# Side-chain replacements in a nanobody against holo-[acyl-carrier-protein] synthase

The target was holo-[acyl-carrier-protein] synthase from *Frankia casuarinae*.

Target sequence: MAVVGVGVDVVDVDRFAATLARTPGIAMRLFTATERGLARPERLAARFAAKEAVAKVLGAPPGLEWHDTEVVLGTGGRPSLRIIGTVAAAAARLGIASWHLSLTHDGGVAVAMVVAET

Starting nanobody, numbered sequentially along the chain: QLQLVETGGGLVKPGGSLRLSCVVSGFTIYTSSMAWVRQAPGKELEWVSSINNRVNKTYYEDSVKGRFTISTDNAKNTLYLQMSSLKPEDTAVYYCARGLGFSTPDLDLIDHWGQGTQVTVSS

Computed backbone of the complex, before any changes:
């Protein structure tokens, strides 16, 4: 197996929260019910950063659906990626077989890093 | 204070060309997702084109592909839309817009708009 891409994205938490507050319903468009369920602004910002970081690995193609990249809690409560639909199709075209995710937030920003492997 | 100011609109005959400019202050365009959005008379807003330099990508709505070119001049903090082979259906107010950090702009994720510039394509 080999690394085929790395993506990083940084999100300003206050700017993101302001956008969510200004447009009713946008959180439902961006996030699955699971992602929205316990979400504080910094955690939602980190999940948005993860979706953006995945898109960067894929070369930012048009037509990716927001819900097709989902941050879920994996083994031991660690965040991981569920990749389906439009995003899975784009990943398959690049030979991606697995994804790795790390999230953090501090100092008013949220960060996601993803690694894609064959 | 964030400002986006469009210029370059006007009246042009079918087949003609115009270049729209959007001078931006209060943020750096080359690190932002920038877009052109238009509204034809009696129609809803329509995304036209976007550019994101962090992924070196430009995107175009199907009906303008090959006719319109989006670009930036980072030294002047200016976004451009070069329009050629203009058609009557391109008649609209054209807005410069900044989107929240995504490679494919979503109109609901736009957080700043310009005032718009009128483009009229008519005989």
């Amino acid at each position: 197996m080999a690394v085929v891409g790395v993506g990083v994205d940084v999100v300003d938490v206050d700017r993101f929260a302001a956008t969510l507050a200004r447009t009713p319903g946008i959180a439902m468009r961006l996030f699955t019910a699971t992602e929205r369920g316990l979400a504080r602004p910094e955690r939602l910002a980190a999940r948005f950063a993860a979706k953006e970081a995945v898109a960067k690995v894929l070369g930012a193609p048009p037509g990716l659906e927001w819900h097709d990249t989902e941050v879920v809690l994996g083994t031991g409560g660690r965040p991981s990626l569920r990749i389906i639909g439009t995003v899975a199709a784009a990943a398959a075209r690049l030979g991606i077989a697995s994804w790795h995710l790390s999230l953090t937030h501090d100092g008013g920003v949220a960060v996601a890093m993803v690694v894609a492997e064959t | 204070q964030l400002q986006l100011v469009e210029t370059g609109g006007g009246l042009v005959k079918p087949g003609g060309s115009l270049r729209l400019s959007c001078v931006v202050s209060g943020f750096t365009i080359y690190t932002s997702s920038m877009a052109w959005v238009r509204q034809a008379p009696g129609k809803e807003l329509e995304w036209v084109s976007s550019i994101n330099n962090r992924v070196n990508k430009t995107y175009y709505e199907d009906s303008v592909k090959g006719r319109f070119t989006i670009s930036t001049d980072n030294a002047k903090n200016t976004l451009y839309l070069q329009m050629s082979s203009l058609k009557p259906e391109d008649t609209a107010v054209y807005y410069c817009a900044r989107g929240l950090g995504f490679s494919t702009p979503d109109l609901d994720l736009i957080d700043h708009w310009g005032q718009g510039t009128q483009v009229t394509v008519s005989s």

All structures and binding effects described here were computed, not measured.

## 1. T28S/S103Y

Carrying T28S/S103Y, the binder was predicted to bind much like the starting design, which remained the template, the best design so far on which each mutant was built. Position 28 in CDR1 had no lasting target contact with either side chain. In CDR3, S103 had rested against target A60, and the larger tyrosine also reached E52, A55, L64 and W66. The wider footprint brought the pair no evident benefit.

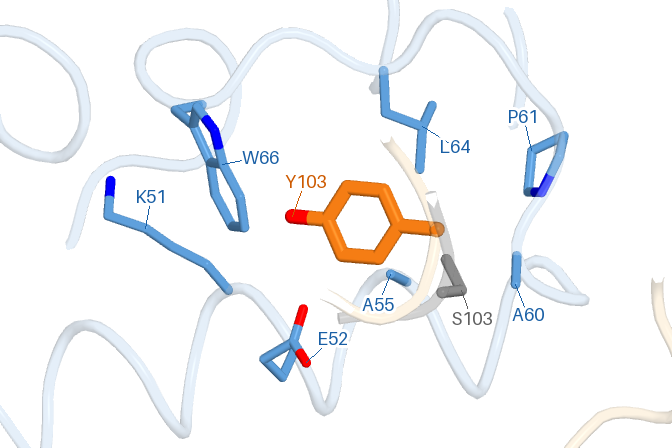
S103Y, with the old side chain in gray, the new one in orange and target residues, including E52, A60 and W66, in blue. Dashes in these pictures mark polar contacts in a single prediction; only those that persist from model to model count as bonds in the text.

## 2. K57R/G101H

When K57R/G101H was made, predicted binding was comparable to the template's. In CDR2, K57 had only grazed target G59 and A60, whereas arginine hydrogen-bonded to the G59 backbone and leaned on A60. The CDR3 histidine reached target W66, but binder F102 lost its backbone hydrogen bond to target E52. Gains and losses may have cancelled, and neither replacement was kept.

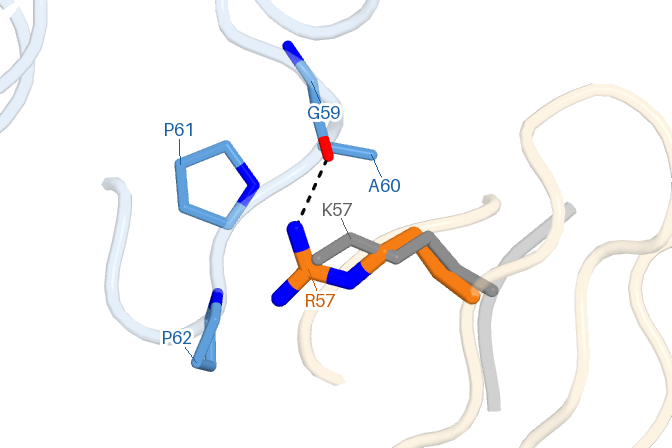
K57R beside target G59, A60, P61 and P62.

## 3. G101H

Swapping in G101H alone left modelled binding about level with the template's. Glycine had only brushed target E52, while histidine again lay against target W66, this time with the binder's F102 hydrogen bond intact. There appeared to be room for histidine, but no advantage in it.

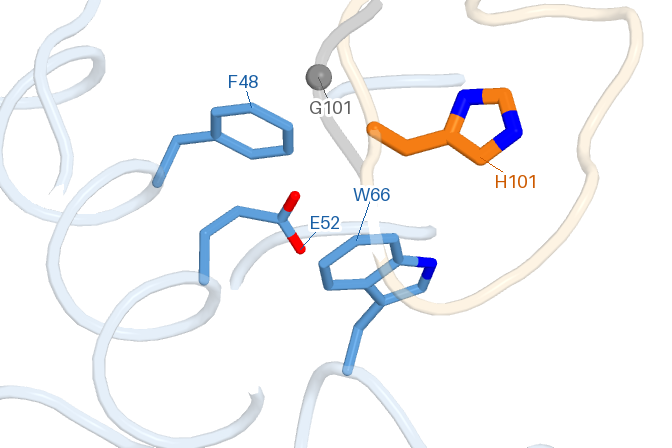
G101H with target F48, E52 and W66.

## 4. F102I

Once the binder acquired F102I, the complex was predicted to be as stable as before. The CDR3 phenylalanine had sat against target E52 and A55, and isoleucine met K56 in the same helix instead. The backbone hydrogen bond to E52 survived, and an aromatic ring seemed unnecessary here. The template was unchanged.

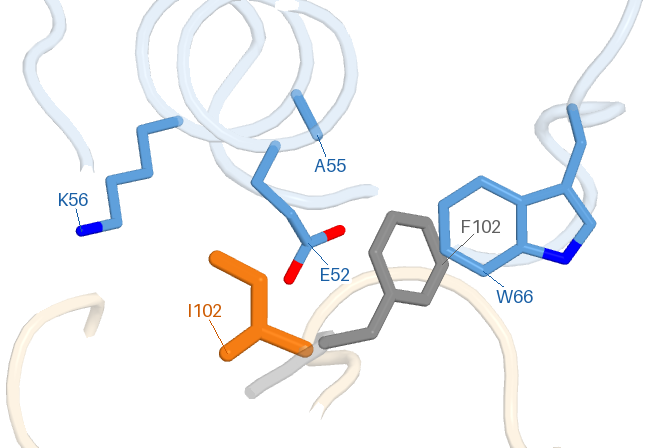
F102I among target E52, A55, K56 and W66.

## 5. T104V

Introducing T104V into CDR3 maintained the binder's predicted affinity. Threonine had skimmed the target loop from P61 to G63. Valine, similar in shape but with a methyl in place of the hydroxyl, settled against target W66. The hydroxyl appeared dispensable, though the template kept it.

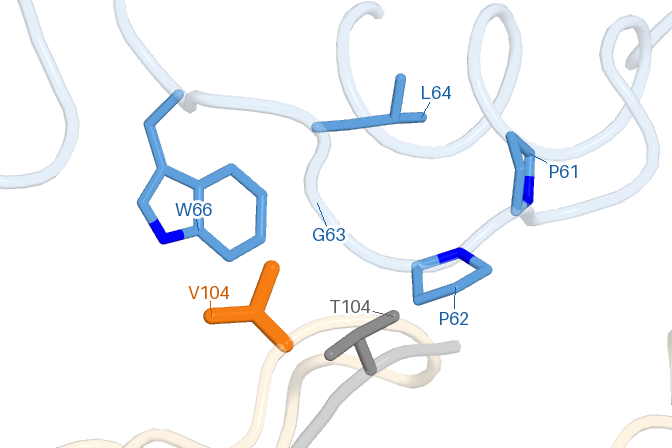
T104V near target P61, P62, G63 and W66.

## 6. T104S

With T104S, the binder was expected to hold the target much as before. Serine also reached target W66, while binder L100 lost contact with target F16 and binder F102 lost its hydrogen bond to target E52. Since both a nonpolar and a smaller polar side chain were tolerated, position 104 probably contributed little.

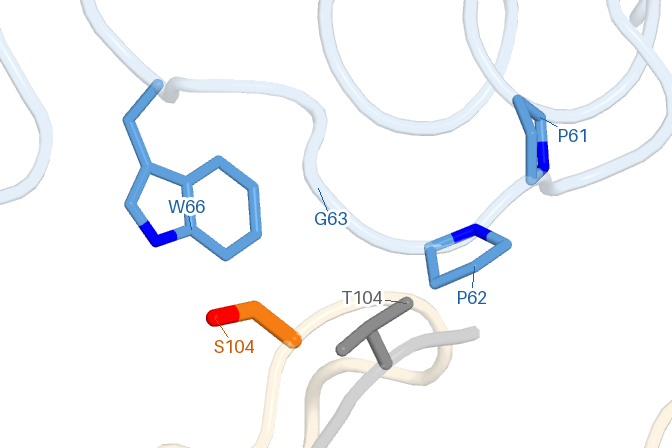
T104S near target P61, P62, G63 and W66.

## 7. F102Y

The mutant carrying F102Y was predicted to be a slightly weaker binder than the template. Tyrosine preserved the backbone hydrogen bond to target E52, added a bond to that residue's backbone, and touched target K56 in place of A55. Elsewhere, binder V55 parted from target A60, and binder L109 from target L30. Accommodating the hydroxyl may have cost more than its hydrogen bond returned.

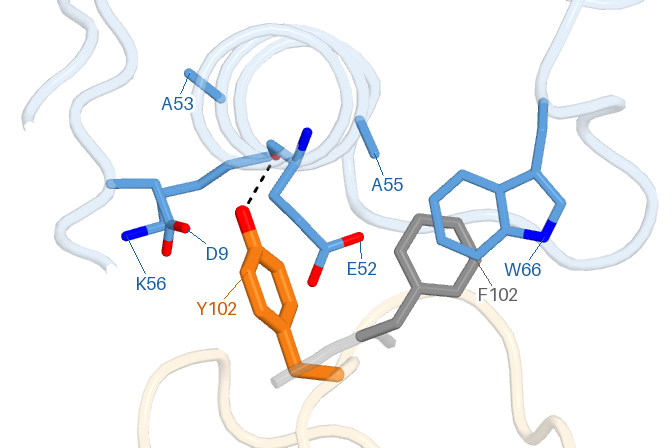
F102Y with target residues including E52, A55 and K56.

## 8. D111Q

When D111Q was made, computed binding was far poorer. D111 in CDR3 had formed a salt bridge with target R15, which a neutral glutamine cannot reproduce. The mutant could not be placed reliably on the target, so its contacts were unknown, but the result suggested that this charge pair anchored the complex.

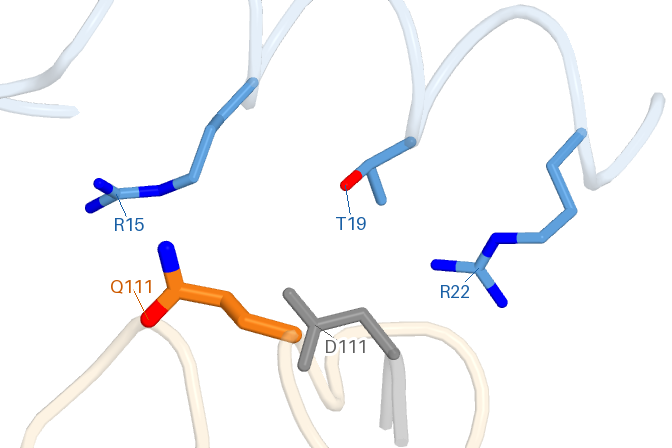
D111Q with target R15, T19 and R22.

## 9. F102L

With F102L swapped in, the binder ended up matching the template in predicted binding. Leucine kept both the backbone hydrogen bond and the packing with target E52, though not the contact with A55. Like isoleucine, it seemed an adequate nonpolar substitute for phenylalanine, but it was not adopted.

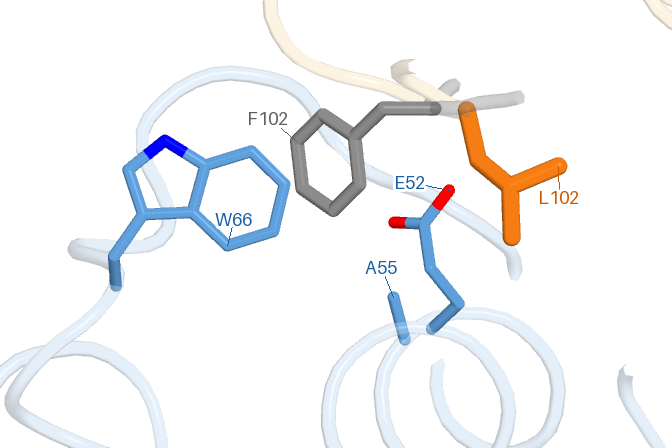
F102L beside target E52, A55 and W66.

## 10. R98Y/S103L

After the binder acquired R98Y/S103L, the modelled complex was slightly less stable. R98 in CDR3 had put a positive charge near target R15, and tyrosine exchanged that potential repulsion for a hydrogen bond and packing. Leucine at 103 met target L64 and W66, where serine had met A60. These favorable-looking contacts did not explain the decline, and neither replacement was tried alone.

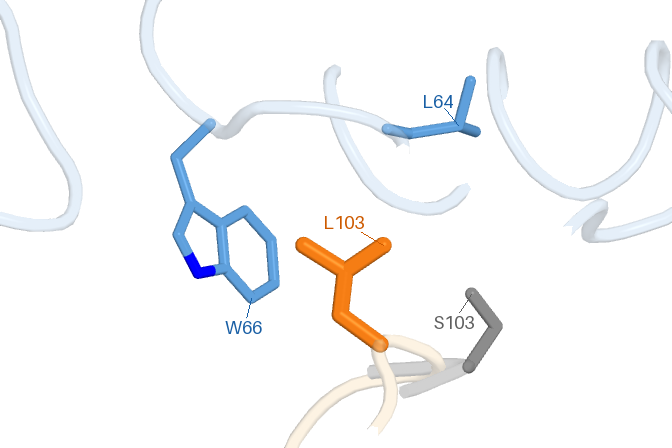
S103L near target L64 and W66, with the old binder superimposed on the new pose.

## 11. Y59F

Introducing Y59F lowered the binder's predicted affinity. Y59 in CDR2 had lain against target A60 and hydrogen-bonded to its backbone. Phenylalanine, lacking the hydroxyl, made only glancing contact with target P62, and binder V55 also lost A60. The hydroxyl probably helped fasten CDR2 to this target loop, whose small side chains leave the backbone accessible.

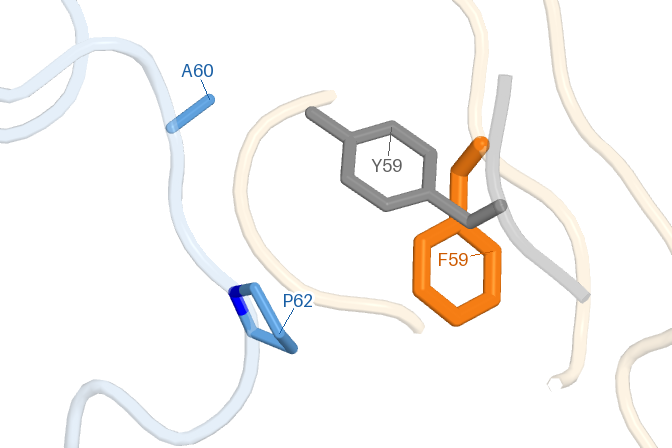
Y59F beside target A60 and P62.

## 12. D108G

With D108G, the binder was predicted to bind more avidly, and this mutant became the template. D108 in CDR3 had contacted target T23, I26 and R29, forming a salt bridge with the last. Glycine traded these for a backbone hydrogen bond to T23, while binder T104 gained contacts with target L64 and W66. A small, flexible residue may have let the loop settle better, with binder D106 still available to pair with R29.

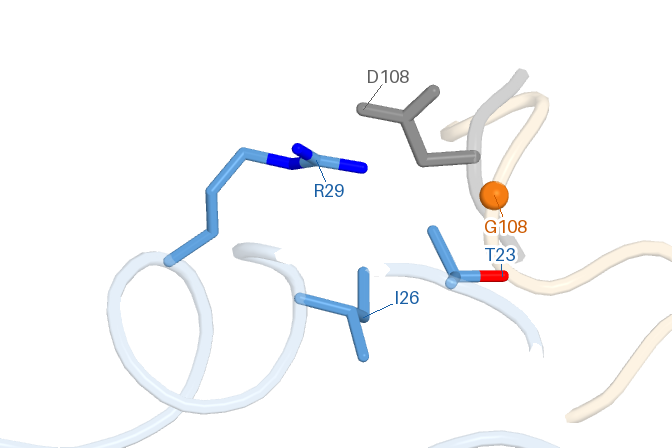
D108G with target T23, I26 and R29.

## 13. I110W

Carrying I110W, the binder was predicted to be far weaker than the new template. I110 in CDR3 had scarcely reached target R22, and tryptophan hydrogen-bonded to it only through the backbone. Binder K57, L100 and S103 lost contacts with target A60, F16 and E52, respectively. The bulky ring may have disturbed the loop's shape, although the local contacts did not explain so large a drop.

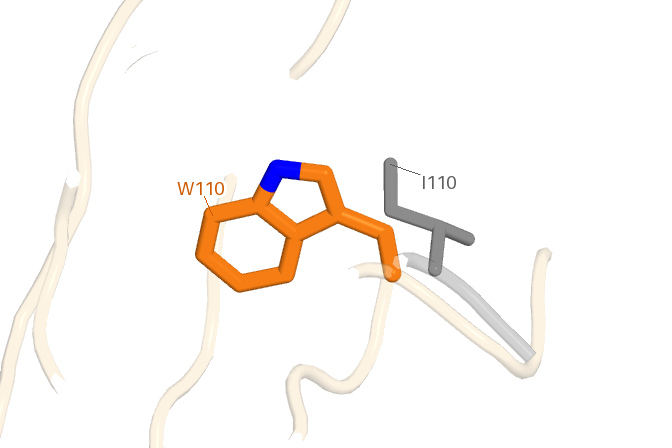
I110W, with no target residue near enough to be drawn.

## 14. R54E/F102I

When R54E/F102I was made, predicted binding improved, and both replacements entered the template. R54 in CDR2 had sat near the similarly charged target K56, and glutamate turned that encounter into a salt bridge. I102 retained the backbone hydrogen bond to target E52 and the packing against A55, K56 and A60. Because F102I had been neutral on the earlier template, the charge reversal was the likelier cause, though it was never tried alone.

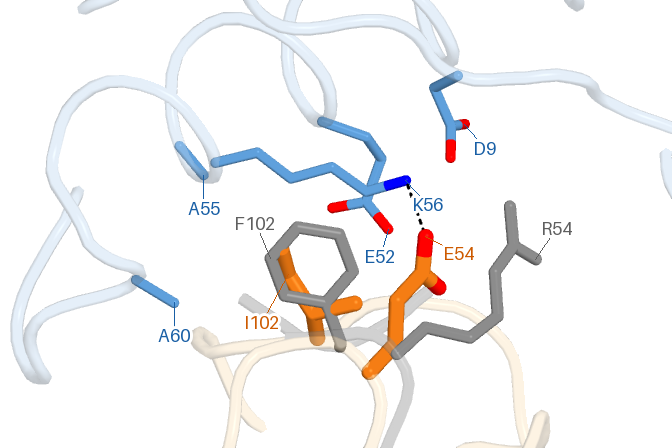
R54E/F102I with target residues including E52, A55, K56 and A60.

## 15. S103Y

Swapping in S103Y gave a slightly stronger binder in the prediction, and the replacement was carried forward. Serine had touched target A60, whereas tyrosine lay against P62, and aromatic rings often pair well with proline. Binder G99 also regained a backbone hydrogen bond to target R15, though other contacts were lost. The same tyrosine had sat differently and brought no gain alongside T28S, so its value probably depended on the surrounding sequence.

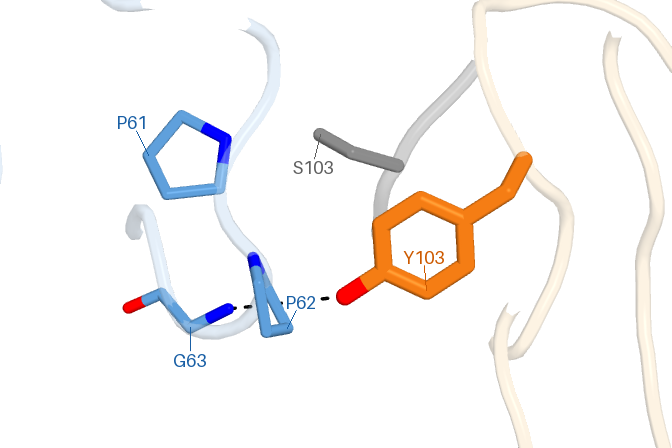
S103Y beside target P61, P62 and G63, with the old binder superimposed on the new pose.

## 16. E54D/L109Y

Once the binder acquired E54D/L109Y, the complex was computed to be far less stable. Aspartate kept the salt bridge with target K56, and the CDR3 tyrosine touched target I26 and L30 as leucine had. However, binder L100 came away from target R15 and T19. A larger, more polar residue on that nonpolar patch might have displaced CDR3, but the shorter acid at 54 could also have been responsible.

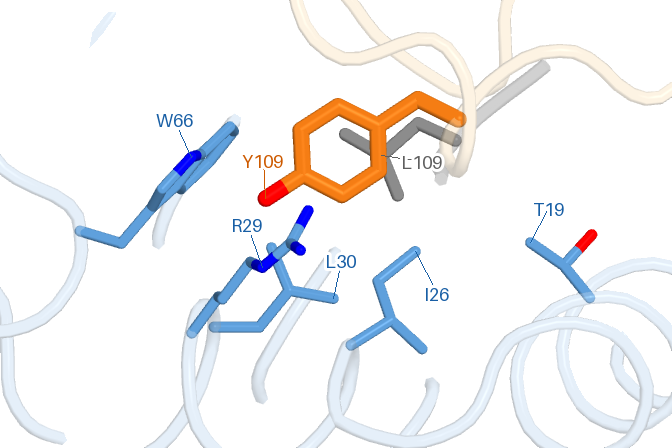
L109Y among target residues including I26, L30 and W66.

## 17. T104A

Introducing T104A left predicted affinity about the same, and the template stayed. Threonine had no persistent target contact in this template, and neither did alanine. As with valine and serine, the result suggested that the choice of small side chain here mattered little.

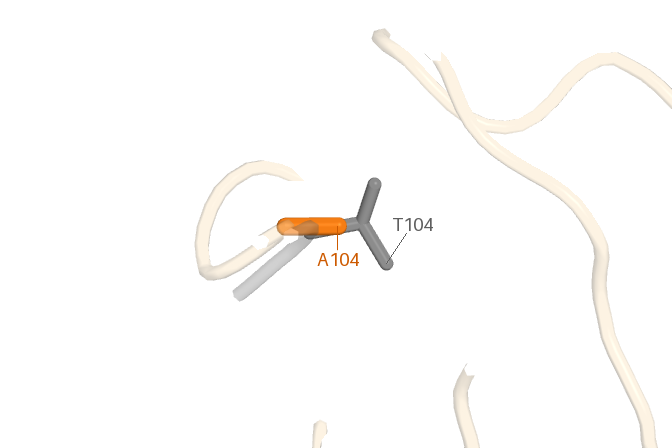
T104A, with no target residue near enough to be drawn.

## 18. I102Q

With I102Q, the binder was expected to bind less avidly. Glutamine held the backbone hydrogen bond to target E52 but lost isoleucine's packing against E52 and K56. The salt bridge from binder E54 to target K56 also disappeared. Together with the earlier replacements here, this pointed to a preference for a wholly nonpolar side chain.

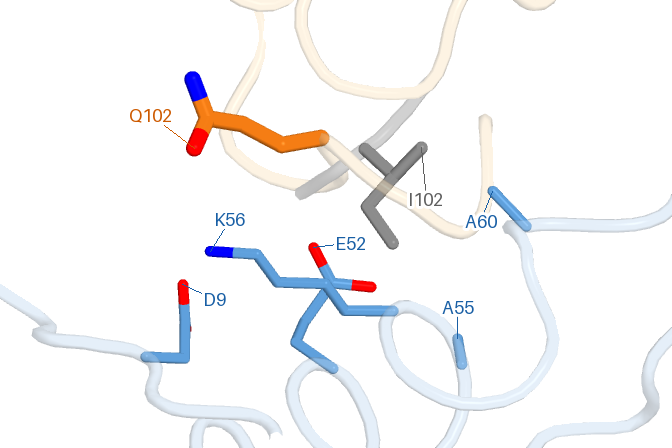
I102Q with target residues including E52, A55 and K56.

## 19. G101Y

The mutant carrying G101Y was predicted to be a weaker binder than the template. Glycine had lightly touched target F48 and E52, while tyrosine reached W66. Binder G99, L100 and Y103 lost contacts with target R15, F16 and P62, respectively. Histidine had been tolerated here, so the larger ring or the altered template may have made the difference.

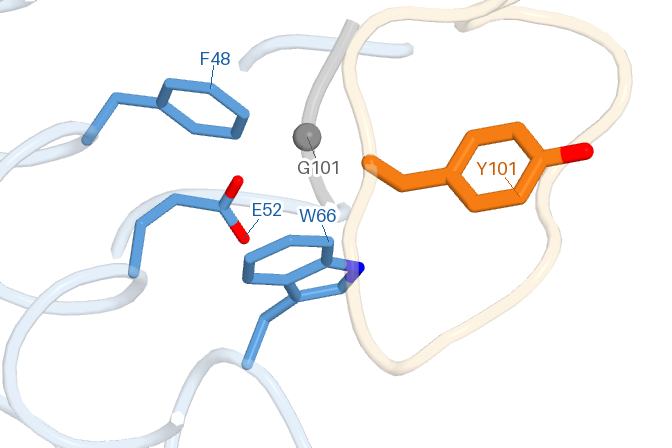
G101Y with target F48, E52 and W66.

## The final design and what the target wanted

The best design was mutant 15, carrying R54E/F102I/S103Y/D108G. It was predicted to bind far better than the starting nanobody, and its interface was modelled with confidence.

Final sequence: QLQLVETGGGLVKPGGSLRLSCVVSGFTIYTSSMAWVRQAPGKELEWVSSINNEVNKTYYEDSVKGRFTISTDNAKNTLYLQMSSLKPEDTAVYYCARGLGIYTPDLGLIDHWGQGTQVTVSS

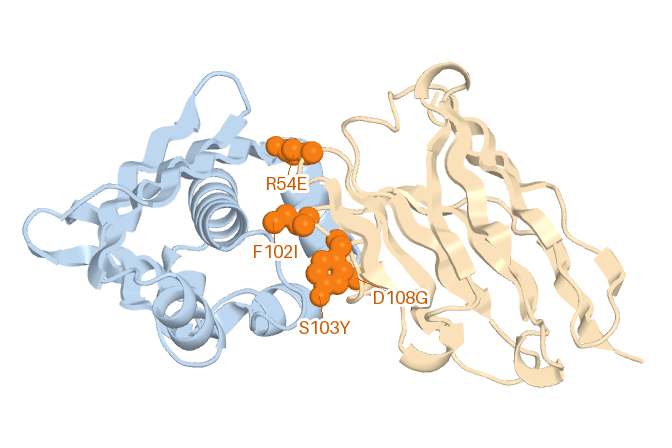
The whole final complex, with the target in pale blue, the binder in pale orange and the side chains that differ from the start as orange spheres.

The predictions favored acidic binder residues facing the target's basic ones: D111 against R15 and, probably, E54 against K56. Binder D106 paired with target R29 but was never varied. They also favored tyrosine at binder position 59, bonded to the target's A60 backbone, and glycine over aspartate at 108, even at the cost of a salt bridge.

CDR3 supplied most of the nonpolar packing. Binder L100, also never varied, lay against target R15, F16, T19 and F48, and binder L109 against target I26 and L30. Isoleucine, leucine or phenylalanine suited position 102, tyrosine at 103 helped slightly in the later template, and 104 accepted several small residues.

The predictions disfavored neutralizing binder D111, removing the Y59 hydroxyl, adding polar groups at 102, placing tyrosine at 101 or tryptophan at 110, and making the paired replacements E54D/L109Y or, more mildly, R98Y/S103L.